# Changing a minibinder against malonate decarboxylase holo-ACP synthase

The target is malonate decarboxylase holo-ACP synthase from Pseudomonas aeruginosa.

Target sequence: ASLLNRVKELQFEDIDLPAWRALRDLRAPLNALGLAWGVTGGAGFELASGVAVLHPDSDLDLLLRTPRPFPRDDALRLLQCFEQCPCRIDLQLQTPAGGVALREWAEGRPRVLAKGSEAPLLLEDPWRIAEVEA

Starting binder sequence: SMTFLELLKKLGKLHRLAHKKLPDPKEREEVKKELKKVLKEYVKKNPEEVSPEEGEKVFKIMFN

Every structure and binding outcome here is a computational prediction, and none comes from an experiment.

## The edges of the interface

Problem: In the starting design, our initial template, Ile61 on the binder's third helix rests against target Phe45 and Val53. What does Ile61Trp do?

Solution: The variant ranks far worse and is set aside. It has no reliable placement on the target, so there are no new contacts to inspect. Tryptophan's double ring is probably too bulky for a space that suits isoleucine.

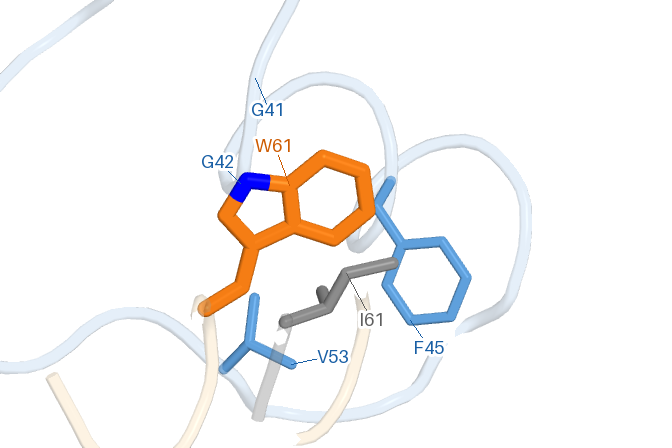
Ile61Trp near target Gly41, Gly42, Phe45 and Val53, with the old side chain in gray, the new one in orange and target residues in blue. Dashes in these pictures mark polar contacts in a single prediction; the description keeps to bonds found in a majority of the models.

Problem: Lys20, on the binder's first helix, forms a salt bridge with target Glu13 and touches target Ile15. How does Lys20Gln fare?

Solution: Predicted affinity rises, and this variant becomes the template. Gln20 still touches target Ile15 and trades the salt bridge for a hydrogen bond to the Glu13 backbone. Nearby, binder Arg16 shifts from target Ile15 to Phe12, and binder Ala18 loses touch with target Val7. An uncharged side chain may settle more easily here, since a salt bridge does not always repay the cost of drawing its charges away from water.

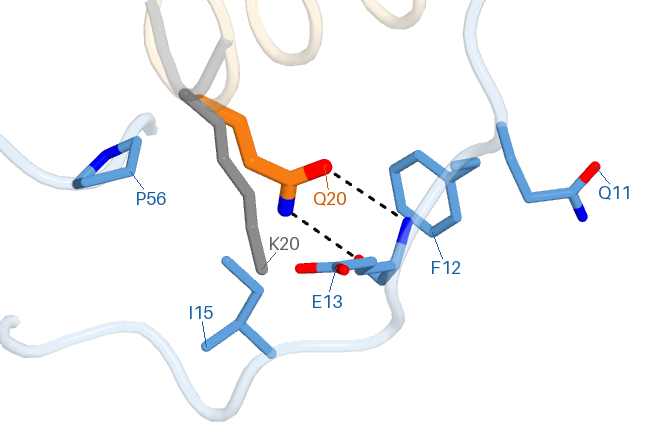
Lys20Gln beside target Gln11, Phe12, Glu13, Ile15 and Pro56.

Problem: Next door, binder His19 lies against target His55 and hydrogen bonds to it. What follows from His19Tyr?

Solution: The change is predicted to be neutral, so the template keeps histidine. Tyrosine spreads across target His55, Pro56 and Asp57 without the hydrogen bond, while binder Leu14 picks up target Leu4. The broader contact may simply offset the lost bond.

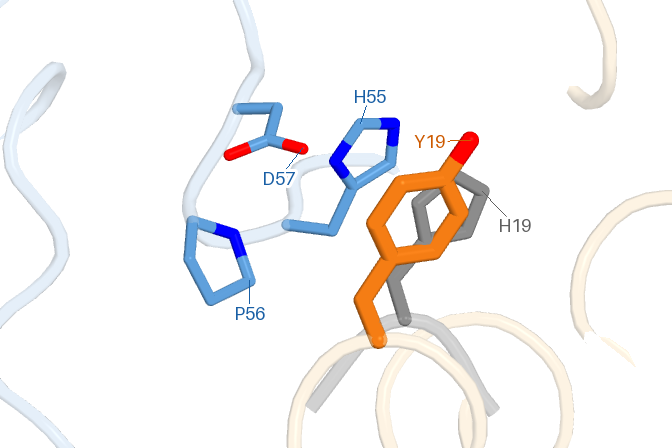
His19Tyr beside target His55, Pro56 and Asp57.

## Where the first and second helices meet the target

Problem: Gly12, in the binder's first helix, only grazes target Ala52. What happens with Gly12Tyr?

Solution: Predicted affinity falls sharply, and glycine stays. No dependable complex emerges. The helix likely passes so close to the target loop here that a large ring has nowhere to go. A residue with little contact does not necessarily have room to grow.

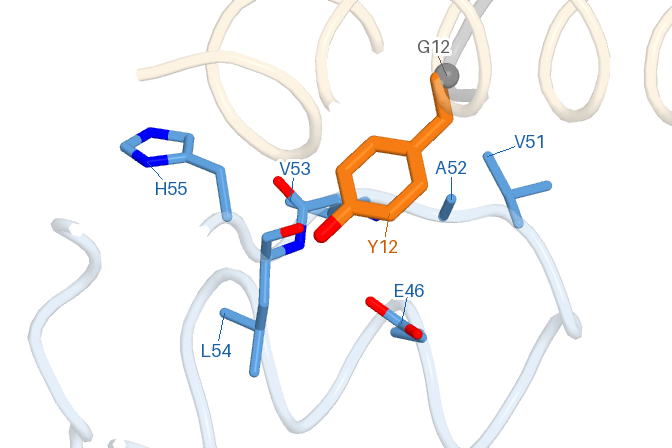
Gly12Tyr overlaid on the template's pose, with target Glu46, Val51, Ala52, Val53, Leu54 and His55.

Problem: On the binder's second helix, Leu35 meets target Leu4. How does Leu35Ala compare?

Solution: It ranks far worse and is dropped. The variant finds no convincing position on the target. Alanine probably leaves a gap in the hydrophobic packing around target Leu4, and it may also weaken the binder's own core.

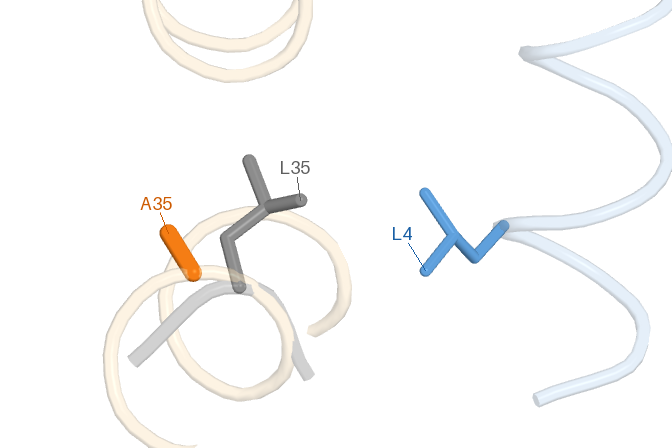
Leu35Ala overlaid on the template's pose, with target Leu4.

Problem: Binder Leu17 touches target Val7, Leu10 and Phe12, while binder Glu27, Leu35 and Met62 touch target Leu3, Leu4 and Val51, respectively. What comes of Leu17Met/Glu27Leu/Leu35Val/Met62Trp?

Solution: The set is predicted to be strongly deleterious, and none of it is kept. Met17 retains target Val7 and Phe12 but loses Leu10. Leu27 and Val35 hardly reach their partners, while Trp62 stays on target Val51. Binder Leu22 also leaves target Leu3 and Val7. Binder Ala18 regains target Val7 and binder Glu34 bonds to the target's Leu4 backbone, but looser packing along that target helix plausibly outweighs these gains. No single change can be blamed.

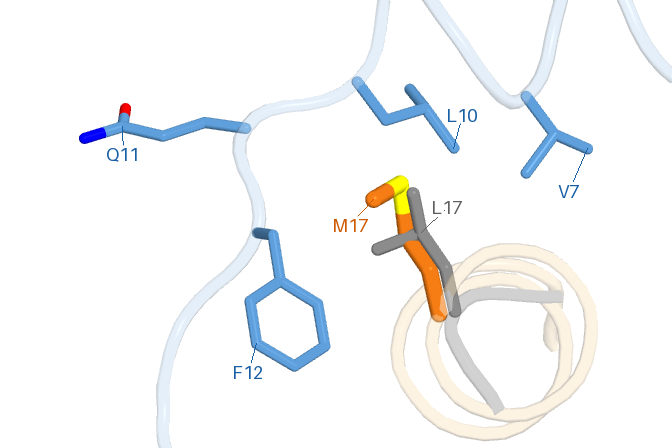
Leu17Met with target Val7, Leu10, Gln11 and Phe12.

Problem: Binder Arg16 touches target Phe12 and Ala52, pairs with Glu46 and hydrogen bonds to the Leu54 backbone. Binder Leu8 meets target Val51, Leu22 in the binder's loop meets target Leu3 and Val7, and binder Glu27 also meets Leu3. What is the effect of Leu8Phe/Arg16Trp/Leu22Asn/Glu27Gln?

Solution: Predicted affinity falls steeply, leaving the template as it is. The variant cannot be placed with any certainty. Losing arginine's salt bridge is one plausible cause, but the ring at position 8 or the changes at 22 and 27 could contribute too.

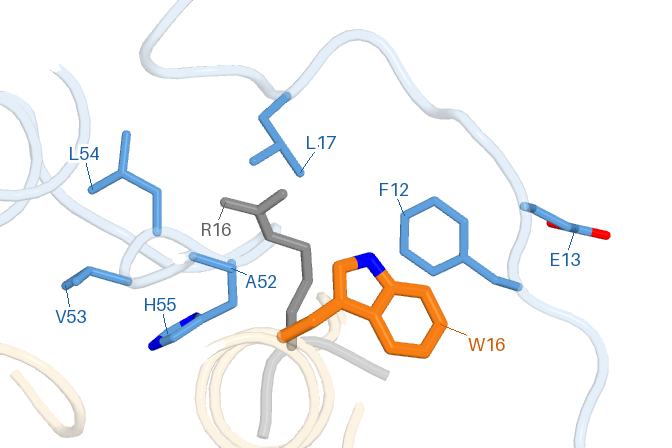
Arg16Trp overlaid on the template's pose, with target Phe12, Glu13, Leu17, Ala52, Val53, Leu54 and His55.

## Around the middle of the first helix

Problem: Binder Leu17 sits among the hydrophobic side chains of target Val7, Leu10 and Phe12. Where does Leu17Lys rank?

Solution: It ranks better and becomes the template. Lysine keeps all three contacts and adds hydrogen bonds to the backbone of target Val7, Lys8 and Leu10. A target helix ends here, and helix ends of this kind expose carbonyl oxygens. Lysine's carbon chain likely stands in for leucine while its positive tip caps those oxygens.

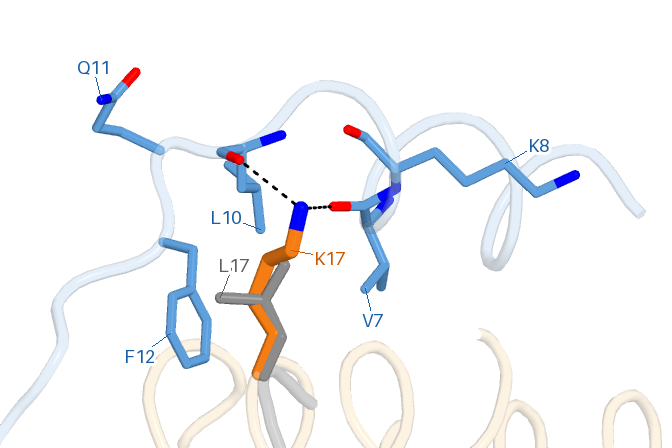
Leu17Lys with target Val7, Lys8, Leu10, Gln11 and Phe12.

Problem: Binder Lys17 now touches target Val7, Leu10 and Phe12 and bonds to the nearby backbone. What does Lys17Glu do?

Solution: Predicted affinity falls, so lysine remains. Glu17 touches only target Phe12, and the backbone bonds vanish. Binder Arg16 loses target Phe12 and binder Lys21 loses its salt bridge to target Glu13, although binder Glu27 and Val31 gain target Arg6 and Leu4, respectively. Glutamate's carboxylate cannot donate hydrogen bonds to carbonyls, which fits the capping explanation.

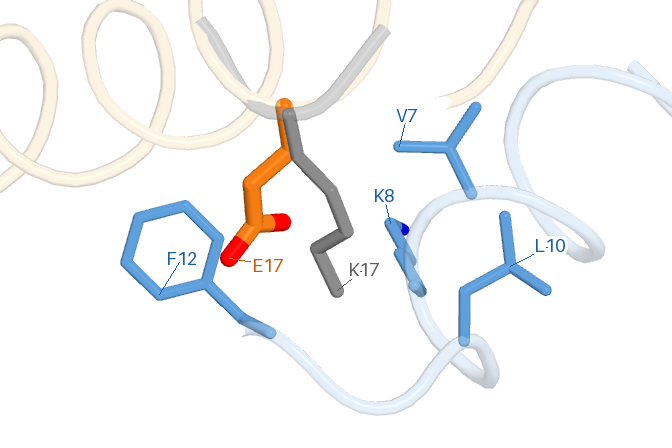
Lys17Glu with target Val7, Lys8, Leu10 and Phe12.

Problem: Binder Lys10, on the same helix, has no lasting contact with the target. How does the same charge reversal, Lys10Glu, fare there?

Solution: The variant ranks about level with the template and is not adopted. Glu10 also stays clear of the target, suggesting that the response at position 17 reflects local chemistry more than overall charge.

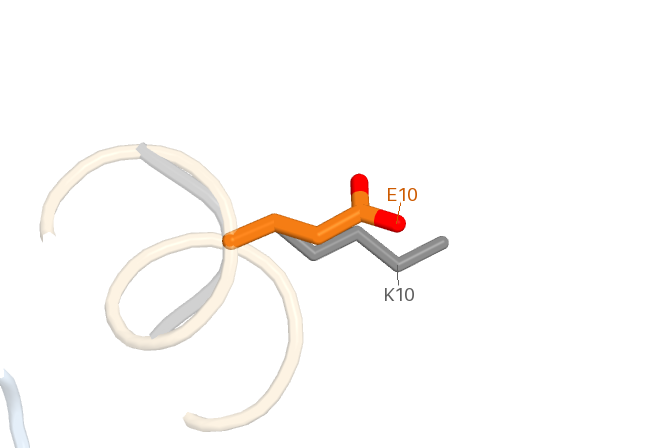
Lys10Glu, with no target residue near enough to draw.

## Along the target from Phe45 to Asp57

Problem: Binder His15 brushes target His55, and binder His19 touches and hydrogen bonds to it. Lys40 and Phe59, on the binder's second and third helices, make no consistent target contact. What happens with His15Asn/His19Tyr/Lys40Arg/Phe59Ile?

Solution: The combination is predicted to be beneficial, and all four changes enter the template. Asn15 still only brushes target His55, while Tyr19 lies across His55 and Asp57. Binder Arg28 gains a salt bridge to target Asp57, and binder Gln20 lets go of target Ile15. A better fit around Asp57 may explain the gain. His19Tyr alone is neutral in an earlier template, however, and the other changes are not separated, so the credit belongs to the group.

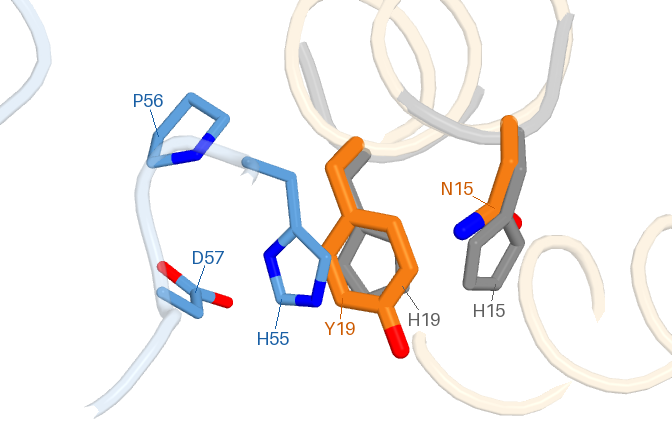
His19Tyr and His15Asn with target His55, Pro56 and Asp57.

Problem: Leu8, on the binder's first helix, leans on target Val51. What is the result of Leu8Tyr?

Solution: This variant ranks worse, and leucine is retained. Tyr8 reaches target Phe45 as well as Val51, and binder Tyr19 gains target Pro56. However, binder Met62 moves from target Val51 to Val53, binder Arg16 loses target Leu17, and binder Glu34 loses target Leu4. The larger ring seems to win its extra contact by disturbing the fit elsewhere.

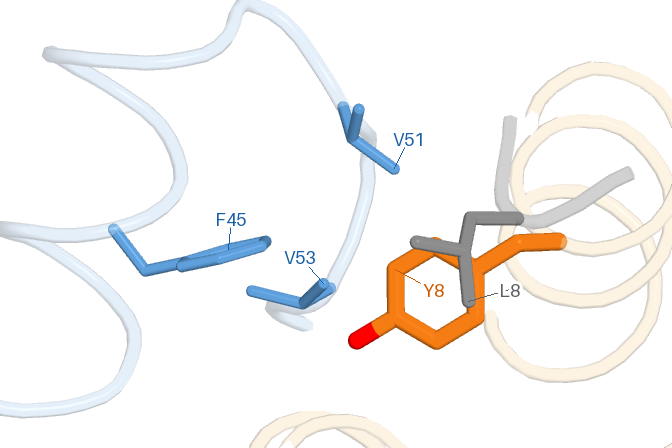
Leu8Tyr with target Phe45, Val51 and Val53.

Problem: Val58, on the binder's third helix, is just within reach of target Phe45. How does Val58Ile compare?

Solution: Predicted affinity holds about steady, and the template keeps valine. Isoleucine likewise only skims target Phe45, so its extra carbon apparently adds little.

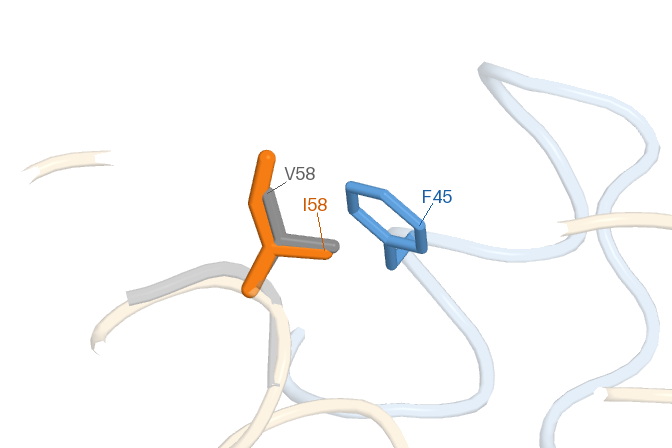
Val58Ile beside target Phe45.

## Across the binder's helical bundle

Problem: Binder Gln20 touches target Glu13 and hydrogen bonds to its backbone. What does Gln20Val do?

Solution: The change is predicted to be neutral and is not carried forward. Val20 gives up the bond and rests on target Phe12 and Pro56, while binder Lys21 also gains Phe12. Hydrophobic contact seems able to replace the hydrogen bond, consistent with this position accepting different uncharged side chains.

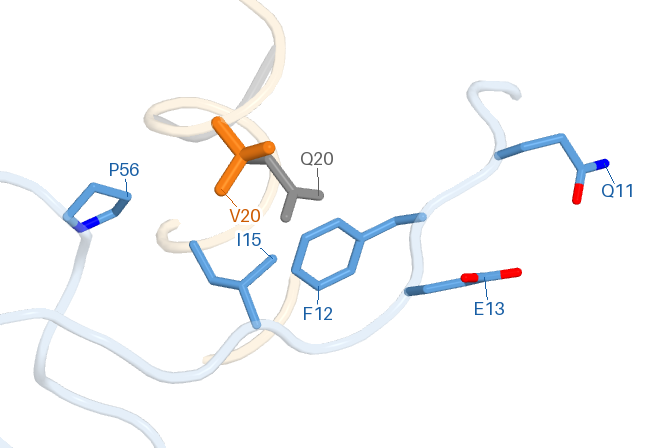
Gln20Val with target Gln11, Phe12, Glu13, Ile15 and Pro56.

Problem: Binder Lys9 touches target Val51, and binder Tyr19 covers target His55 and Asp57. Binder Gln20 bonds to the target's Glu13 backbone, and binder Ile61 meets target Phe45. How does Lys9Arg/Tyr19Gln/Gln20Glu/Ile61Leu fare?

Solution: Predicted affinity falls, and the template stands. Arg9 adds a bond to the backbone of target Ser49, Glu20 moves to target Phe12 and Ile15, and Leu61 keeps target Phe45. Gln19 has no stable partner and, among other shifts, binder Arg28 loses its salt bridge to target Asp57. That loss may matter, as may a negative charge near target Glu13, but the four effects cannot be separated.

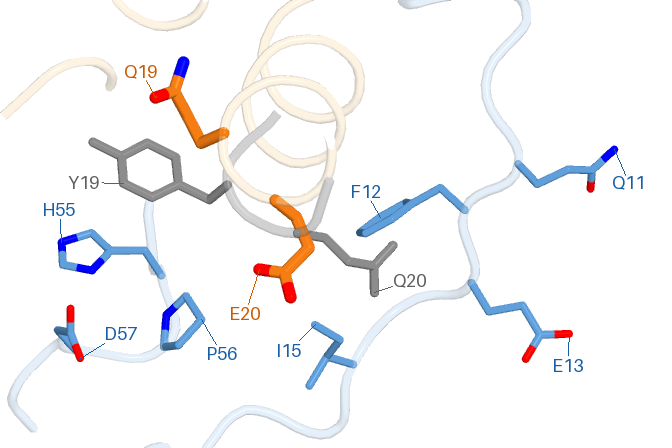
Gln20Glu and Tyr19Gln with target Gln11, Phe12, Glu13, Ile15, His55, Pro56 and Asp57.

Problem: Leu39, on the binder's second helix, has no regular partner on the target. What follows from Leu39Thr?

Solution: The ranking is essentially unchanged, and leucine stays. Thr39 does not engage the target either, which probably explains the tolerance.

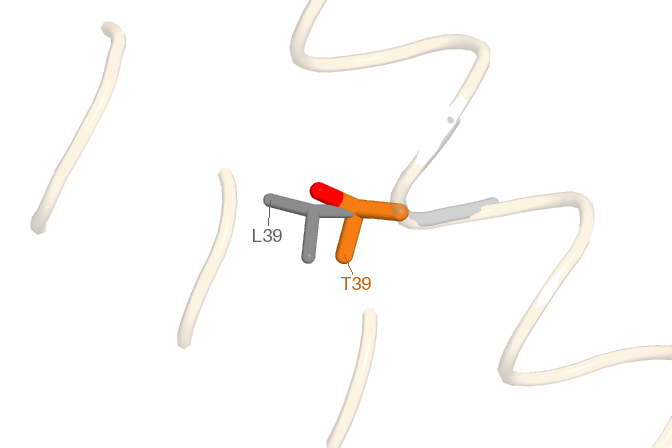
Leu39Thr, with no target residue close enough to show.

Problem: Binder Gly12 lightly contacts target Ala52, binder Tyr19 lies on target His55 and Asp57, and binder Glu27 and Val31 both touch target Leu3. What comes of Gly12Leu/Tyr19Ser/Glu27Trp/Val31Phe?

Solution: The set is predicted to be strongly deleterious and is discarded. It yields no trustworthy bound structure. Crowding at position 12 would echo Gly12Tyr, although two large rings beside target Leu3 or the loss of tyrosine could also be responsible.

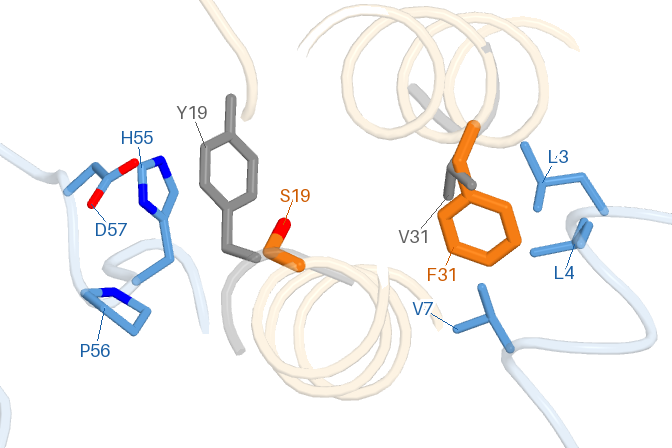
Tyr19Ser and Val31Phe overlaid on the template's pose, with target Leu3, Leu4, Val7, His55, Pro56 and Asp57.

## The interface as a whole

The best design carries His15Asn/Leu17Lys/His19Tyr/Lys20Gln/Lys40Arg/Phe59Ile. It ranks far better than the start, and its interface is predicted with confidence.

Final binder sequence: SMTFLELLKKLGKLNRKAYQKLPDPKEREEVKKELKKVLREYVKKNPEEVSPEEGEKVIKIMFN

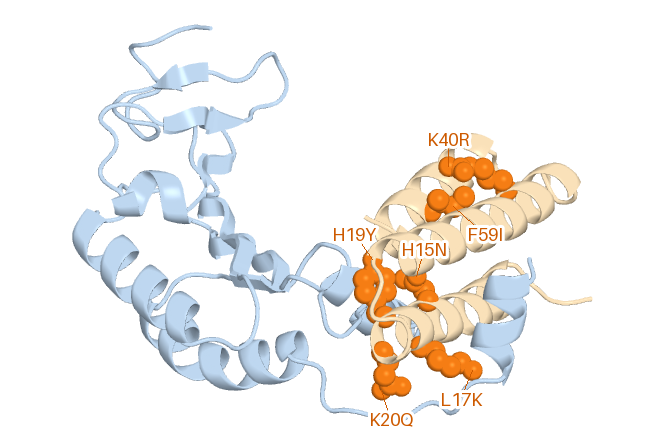
The whole final complex, with the target in pale blue, the binder in pale orange and side chains that differ from the start as orange spheres.

The predictions favor a binder whose first helix combines packing with hydrogen bonds to the target's backbone. The clearest case is Lys17, whose long chain and positive tip suit the helix end around target Val7 to Leu10. Binder Arg16 links target Glu46 and the Leu54 backbone, though it is never changed alone. Position 20 does about equally well with uncharged glutamine or valine. Binder Tyr19 and Arg28 engage the target's Asp57 region, an arrangement that appears within a favored group of changes.

Around this center, the predictions favor moderately sized hydrophobic side chains: binder Leu35 on target Leu4, binder Ile61 on target Phe45, and binder Leu8 on target Val51. They favor keeping glycine at binder position 12, and they argue against tryptophan at 61, tyrosine at 8, alanine at 35 and a negative charge at 17. Single changes at binder positions 10, 39 and 58, which have little or no target contact, leave predicted affinity about where it is.